# Editing a nanobody against a CheY subfamily protein

The starting design was a nanobody that sat with all three CDR loops against a CheY subfamily protein from Gammaproteobacteria. All structures and binding changes described here were computed, and none was observed experimentally.

Target: MKMNNFSFTGFRNELPHLSFFSALVVDDYGPAKRLLEASLSNLPQIGEIDLADSGEEALIKAGRKQYDLIFLDVTMPGLDGFETCVRIREIKGYEITPIVMVSGNASPDSFSKWADSGCTSYVTKPIKQESFRRLNMKMFSWLEEFKAA

Starting nanobody, numbered sequentially rather than by an antibody scheme: EVQLVESGGGLVQPGGSLRLSCAASGRISDNALLGWYRQAPGKGRELVAGIFTLTDETGYADSVKGRFTISRDNAKNTLYLQMNSLRPEDTAVYYCAFIPKPITRRGLVRKDYWGQGTLVTVSS

The nanobody's L33, L47 and F52 covered an aromatic patch formed by the target's F111, W114 and Y122. CDR2 also reached the target's V123, T124 and L135, while CDR3 ran along target residues 114 to 120 and out to W142 and F146. Salt bridges joined the nanobody's D30, D56 and R110 to the target's K138, R134 and D116, respectively. All edits were to the nanobody.

## T55A/R110K

T55A/R110K was predicted to be severely damaging, with no reliable placement on the target. In CDR2, T55 had touched target L135 and made a backbone hydrogen bond to R134. In CDR3, R110 had bonded to the backbone of target A115 and paired with D116. Lysine keeps the charge but has less reach, although either edit could have been responsible.

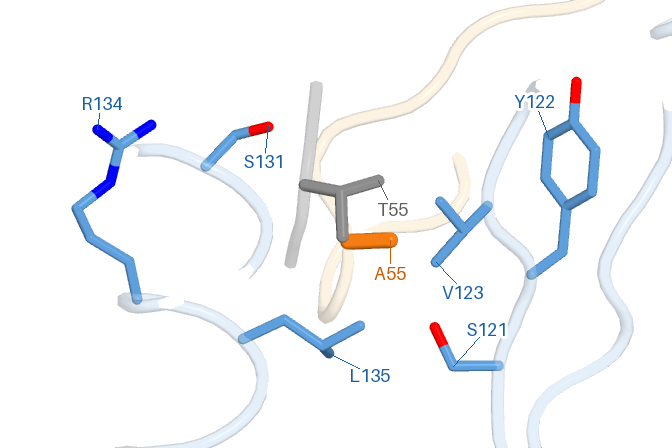
T55A near target R134 and L135, with the old side chain gray, the new one orange and target residues blue. These views use one predicted model apiece and draw its polar contacts as dashes; the text goes by what most predictions agree on, which may be fewer bonds.

## E57I

With E57I, predicted binding was far weaker. This CDR2 glutamate had rested against target V123 and T124 and hydrogen-bonded to the latter. Isoleucine cannot make that side-chain bond, but without a trustworthy pose the cause remained unclear.

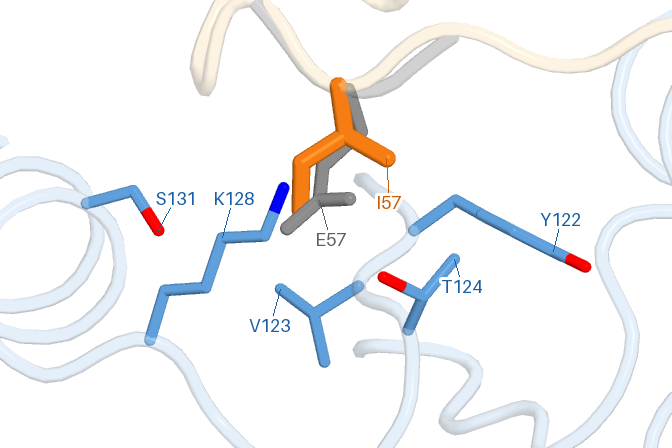
E57I laid onto the earlier pose, beside target V123 and T124.

## L54R

L54R was expected to hurt badly, and the complex became uncertain. L54 in CDR2 had lain against target L135 and K138, its backbone bonded to R134. A positive charge probably suited neither the hydrophobic contact nor the basic neighbors.

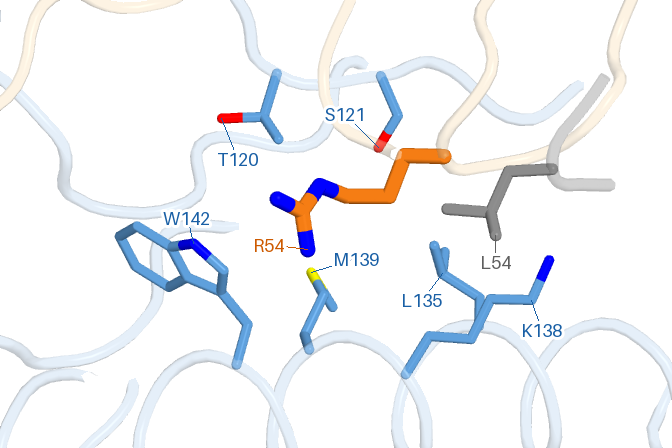
L54R near target L135, K138 and W142.

## L33F/L54I

The L33F/L54I design was expected to be a much weaker binder and found no dependable pose. L33 in CDR1 had touched target W114, and L54 had met L135 and K138. Both edits stayed hydrophobic, so shape may have been the problem, at either site or both.

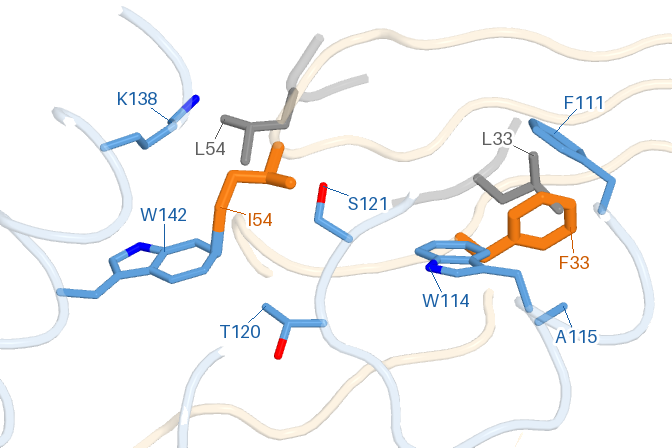
L33F and L54I with target F111, W114 and K138.

## T104V

Predicted binding fell sharply with T104V, leaving no credible pose. T104 in CDR3 had only grazed target I96 and W142, and such faint contacts did not explain why replacing a hydroxyl with a methyl cost so much.

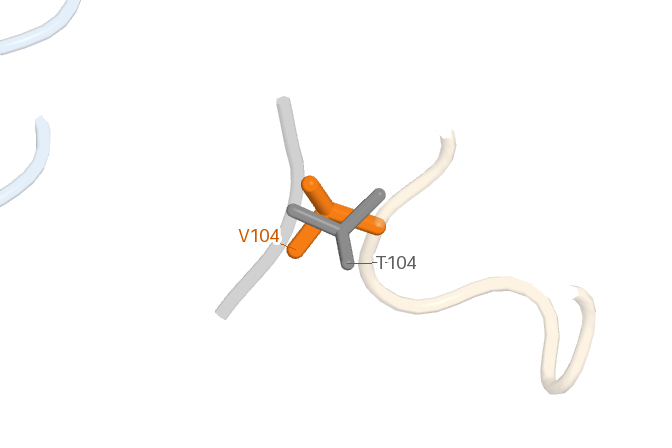
T104V laid onto the earlier pose, with no target residue close enough to draw.

## F52W/I99L

F52W/I99L was predicted to be highly damaging, and the nanobody could not be placed with confidence. F52 in CDR2 had nestled against target F111, W114 and Y122, while I99 in CDR3 touched A115. The larger indole may have fitted poorly, but its effect could not be separated from the leucine's.

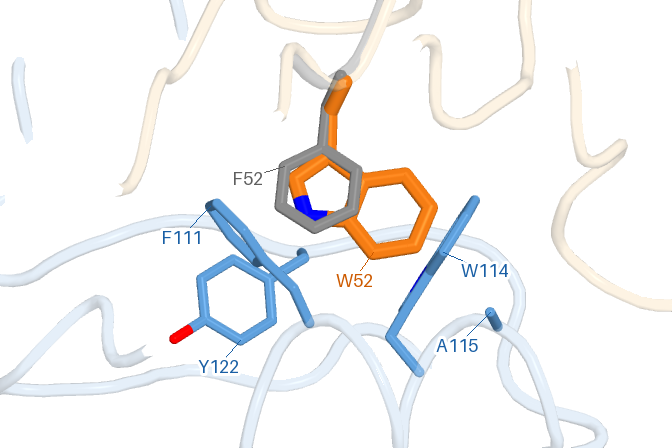
F52W laid onto the earlier pose, among target F111, W114 and Y122.

## P100A

P100A was predicted to be advantageous and became the best design so far. Neither residue made lasting contact with the target at this CDR3 position, so the benefit was presumably indirect. Removing proline's backbone constraint may have helped neighboring K101 settle.

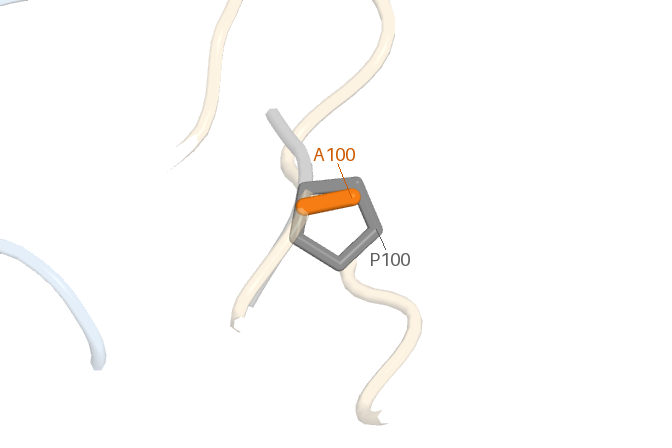
P100A, with no target residue close enough to draw.

## L108M

L108M was predicted to be tolerated, about level with the P100A design, and was not kept. The CDR3 leucine had lain over target G118 and C119. The more flexible methionine also reached T120, without evident benefit.

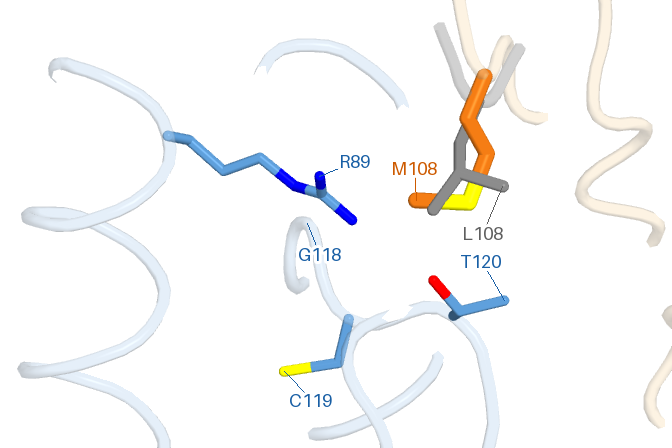
L108M beside target G118, C119 and T120.

## K101E

K101E made predicted binding much weaker, and no convincing pose remained. The CDR3 lysine had leaned on target W114 and hydrogen-bonded to the backbone of W114, S117 and C119. Backbone carbonyls welcome an ammonium group and would likely repel a carboxylate.

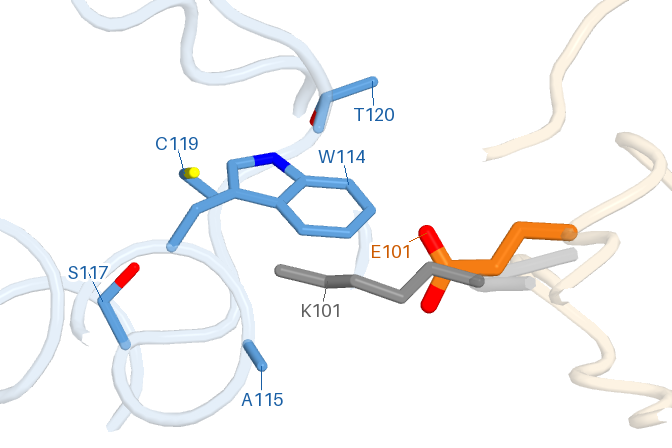
K101E facing target W114, S117 and C119.

## T55Y/T104D

T55Y/T104D was expected to make little difference and was set aside. Tyrosine traded threonine's contact with target L135 for V123, K128, S131 and F132, including a hydrogen bond to the K128 backbone. Nanobody E57 also reached target A106, while D104, like the threonine before it, merely brushed I96 and F146. The broader contact brought no net predicted gain, though the edits could have offset each other.

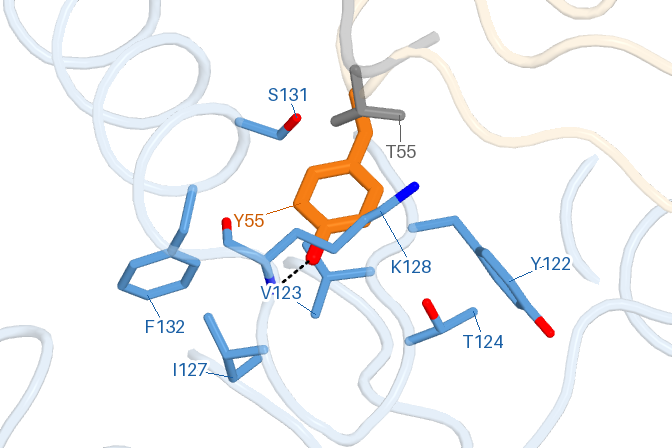
T55Y with target V123, K128, S131 and F132.

## E57I with A100 in place

On this background E57I was expected to help, and P100A/E57I became the best design so far. Isoleucine gave up glutamate's hydrogen bonds to target T124 and sat against both V123 and T124, while nanobody L108 gained contact with target T120. A branched hydrophobic side chain plausibly suited this strand. The same edit had fared very badly with P100 present, a reversal the contacts did not explain.

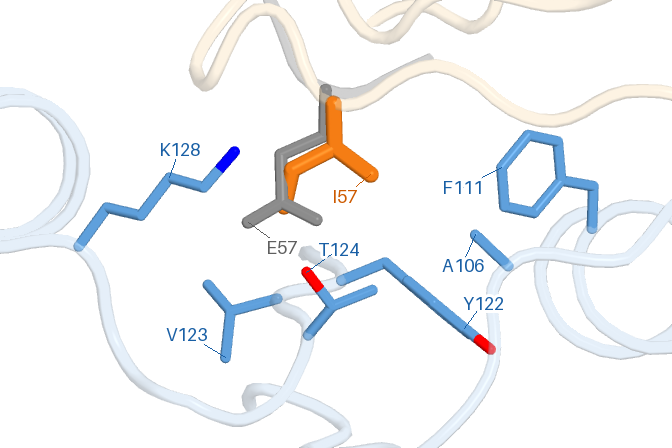
E57I beside target V123 and T124.

## L54F

With L54F, predicted binding was weaker than for P100A/E57I. Phenylalanine still met target L135 and K138, but lost leucine's contact with W142 and its backbone bond to R134. Nanobody N31 also left target W142, and the D56 salt bridge to target R134 broke, suggesting that the ring nudged the loop out of position.

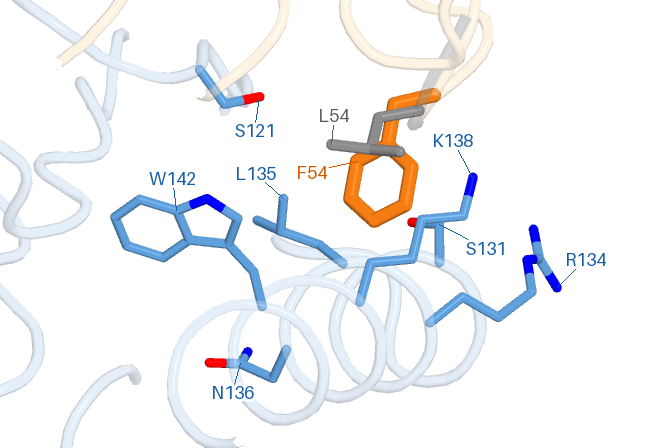
L54F among target R134, L135, K138 and W142.

## D30S

D30S was predicted to be very damaging. The CDR1 aspartate had paired with target K138, whereas serine only skimmed W142, and the nanobody shifted. Its N31, L33 and L47 lost their respective contacts with target T120, W114 and P108. New contacts from R27 to target E145 and from F52 to target C119 and T120 did not compensate. The original salt bridge probably helped fix the orientation.

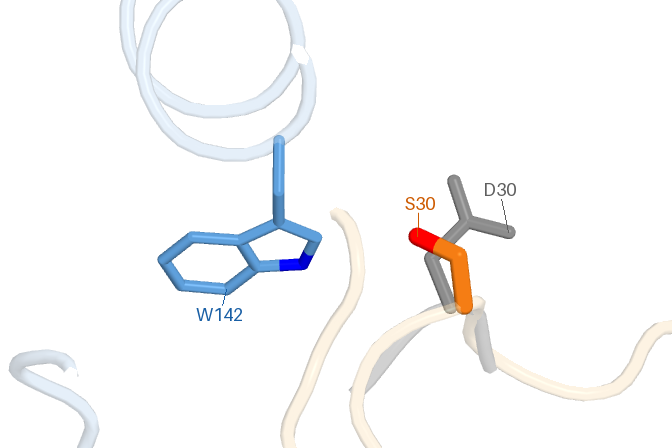
D30S near target W142, with the old binder laid onto the new pose.

## L108A

Predicted binding was essentially unchanged by L108A, so leucine stayed. Alanine kept contact with target T120 but lost G118 and C119, while nanobody N31 and L33 let go of target W142 and W114. In exchange, I103 reached target K138 and M139, and the T104 backbone bonded to target W142. These rearrangements may have balanced out.

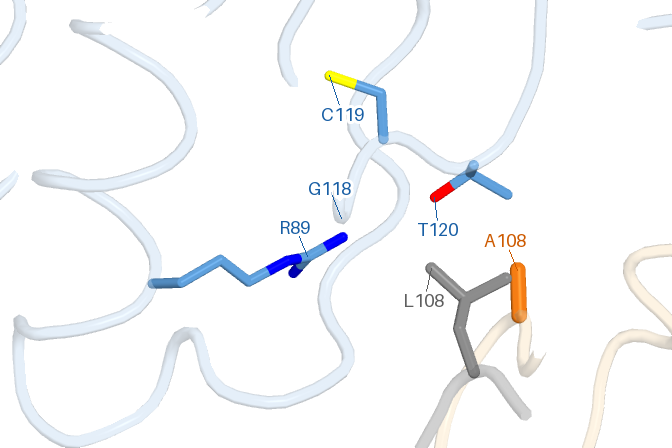
L108A beside target G118, C119 and T120.

## A32D/F52W

A32D/F52W was expected to be a far weaker binder than the best design so far. A32 in CDR1 had lightly touched target W114, and aspartate made no stable contact. Tryptophan met the same target F111, W114 and Y122 as phenylalanine, so the contacts did not explain the loss. Both designs containing F52W fared very badly, but neither isolated it.

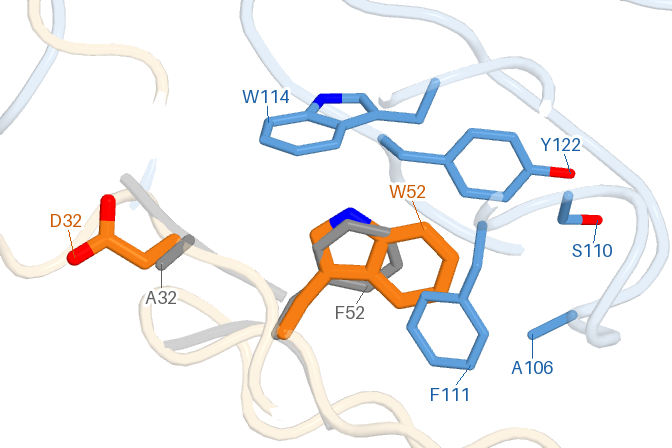
A32D and F52W near target F111, W114 and Y122.

## P102D/I103M

Predicted binding was stronger with P102D/I103M, which was carried forward. In CDR3, aspartate just reached target W142, where proline had made no persistent contact. Methionine kept isoleucine's contacts with target W142 and F146 and added I96, and nanobody T55 gained target S131. The longer side chain may have filled this hydrophobic patch better, though losing the proline could also have contributed.

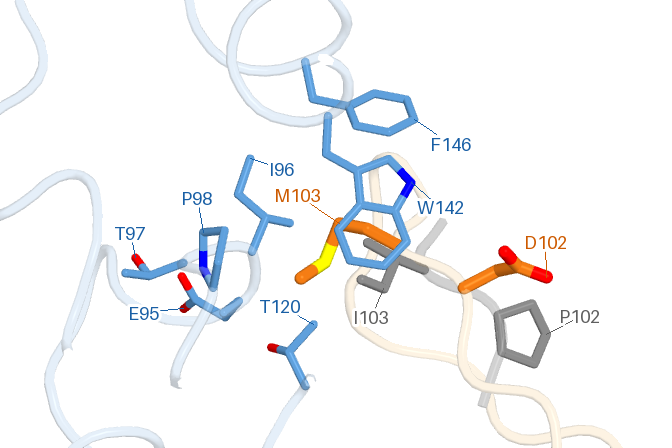
P102D and I103M near target I96, W142 and F146.

## K101L

K101L was expected to hurt greatly. Leucine still touched target W114, but lost A115 and lysine's hydrogen bonds to the backbone of W114, S117 and C119. Together with K101E, this suggested that the site needed the positively charged hydrogen-bond donor.

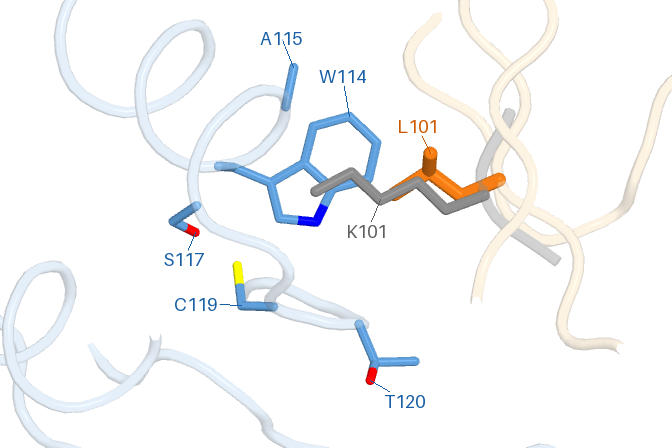
K101L facing target W114, A115, S117 and C119.

## D102L

D102L was predicted to be neutral and was not adopted. Leucine lost aspartate's faint touch on target W142, and nanobody T55 lost target L135. The aspartate's charge therefore seemed unimportant to the earlier gain.

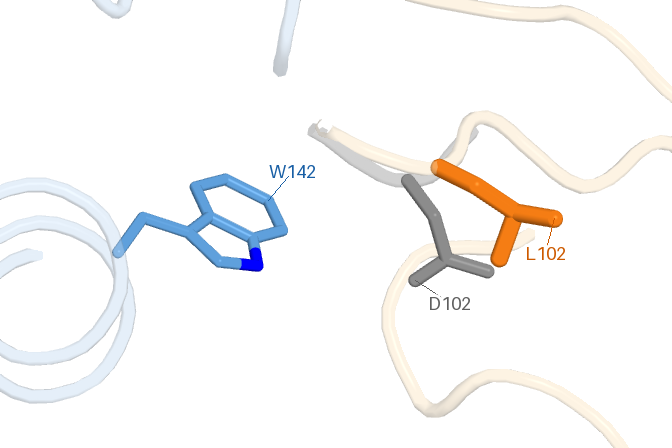
D102L near target W142.

## What the target wants from a binder

The best design overall was E57I/P100A/P102D/I103M, with a confidently modelled interface and far stronger predicted binding than the start.

Final nanobody: EVQLVESGGGLVQPGGSLRLSCAASGRISDNALLGWYRQAPGKGRELVAGIFTLTDITGYADSVKGRFTISRDNAKNTLYLQMNSLRPEDTAVYYCAFIAKDMTRRGLVRKDYWGQGTLVTVSS

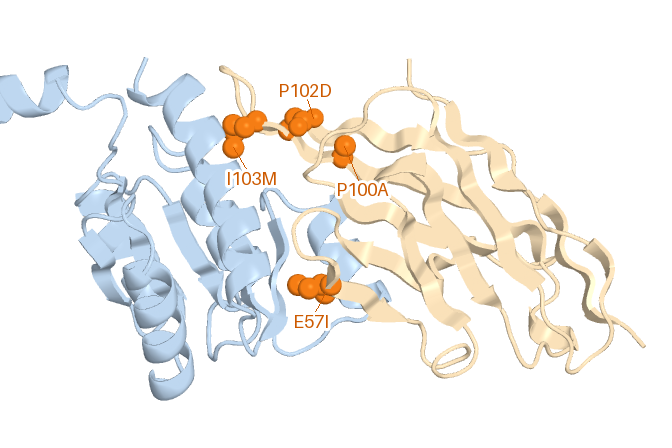
The final complex, with the target pale blue, the nanobody pale orange and the side chains that differ from the start as orange spheres.

The predictions favored a lysine at nanobody position 101 to engage the target backbone at W114, S117 and C119, and an acidic residue at 30 to pair with target K138. They also favored leucine at 54, beside target K138. The best design retained L33, L47 and F52 over the target's aromatic patch, and D56 and R110 opposite target R134 and D116, although no edit tested these individually.

The predicted gains came from removing the proline at 100, then placing isoleucine at 57 against target V123 and T124, and finally combining D102 with a methionine at 103 that spanned target I96, W142 and F146. Positions 102 and 108 accepted quite different side chains.

The predictions argued against removing the charges at 30 or 101, putting arginine or phenylalanine at 54 and, less certainly, enlarging F52. Extra contacts alone did not ensure stronger predicted binding, and E57I showed that an edit's outcome could depend on the rest of the nanobody.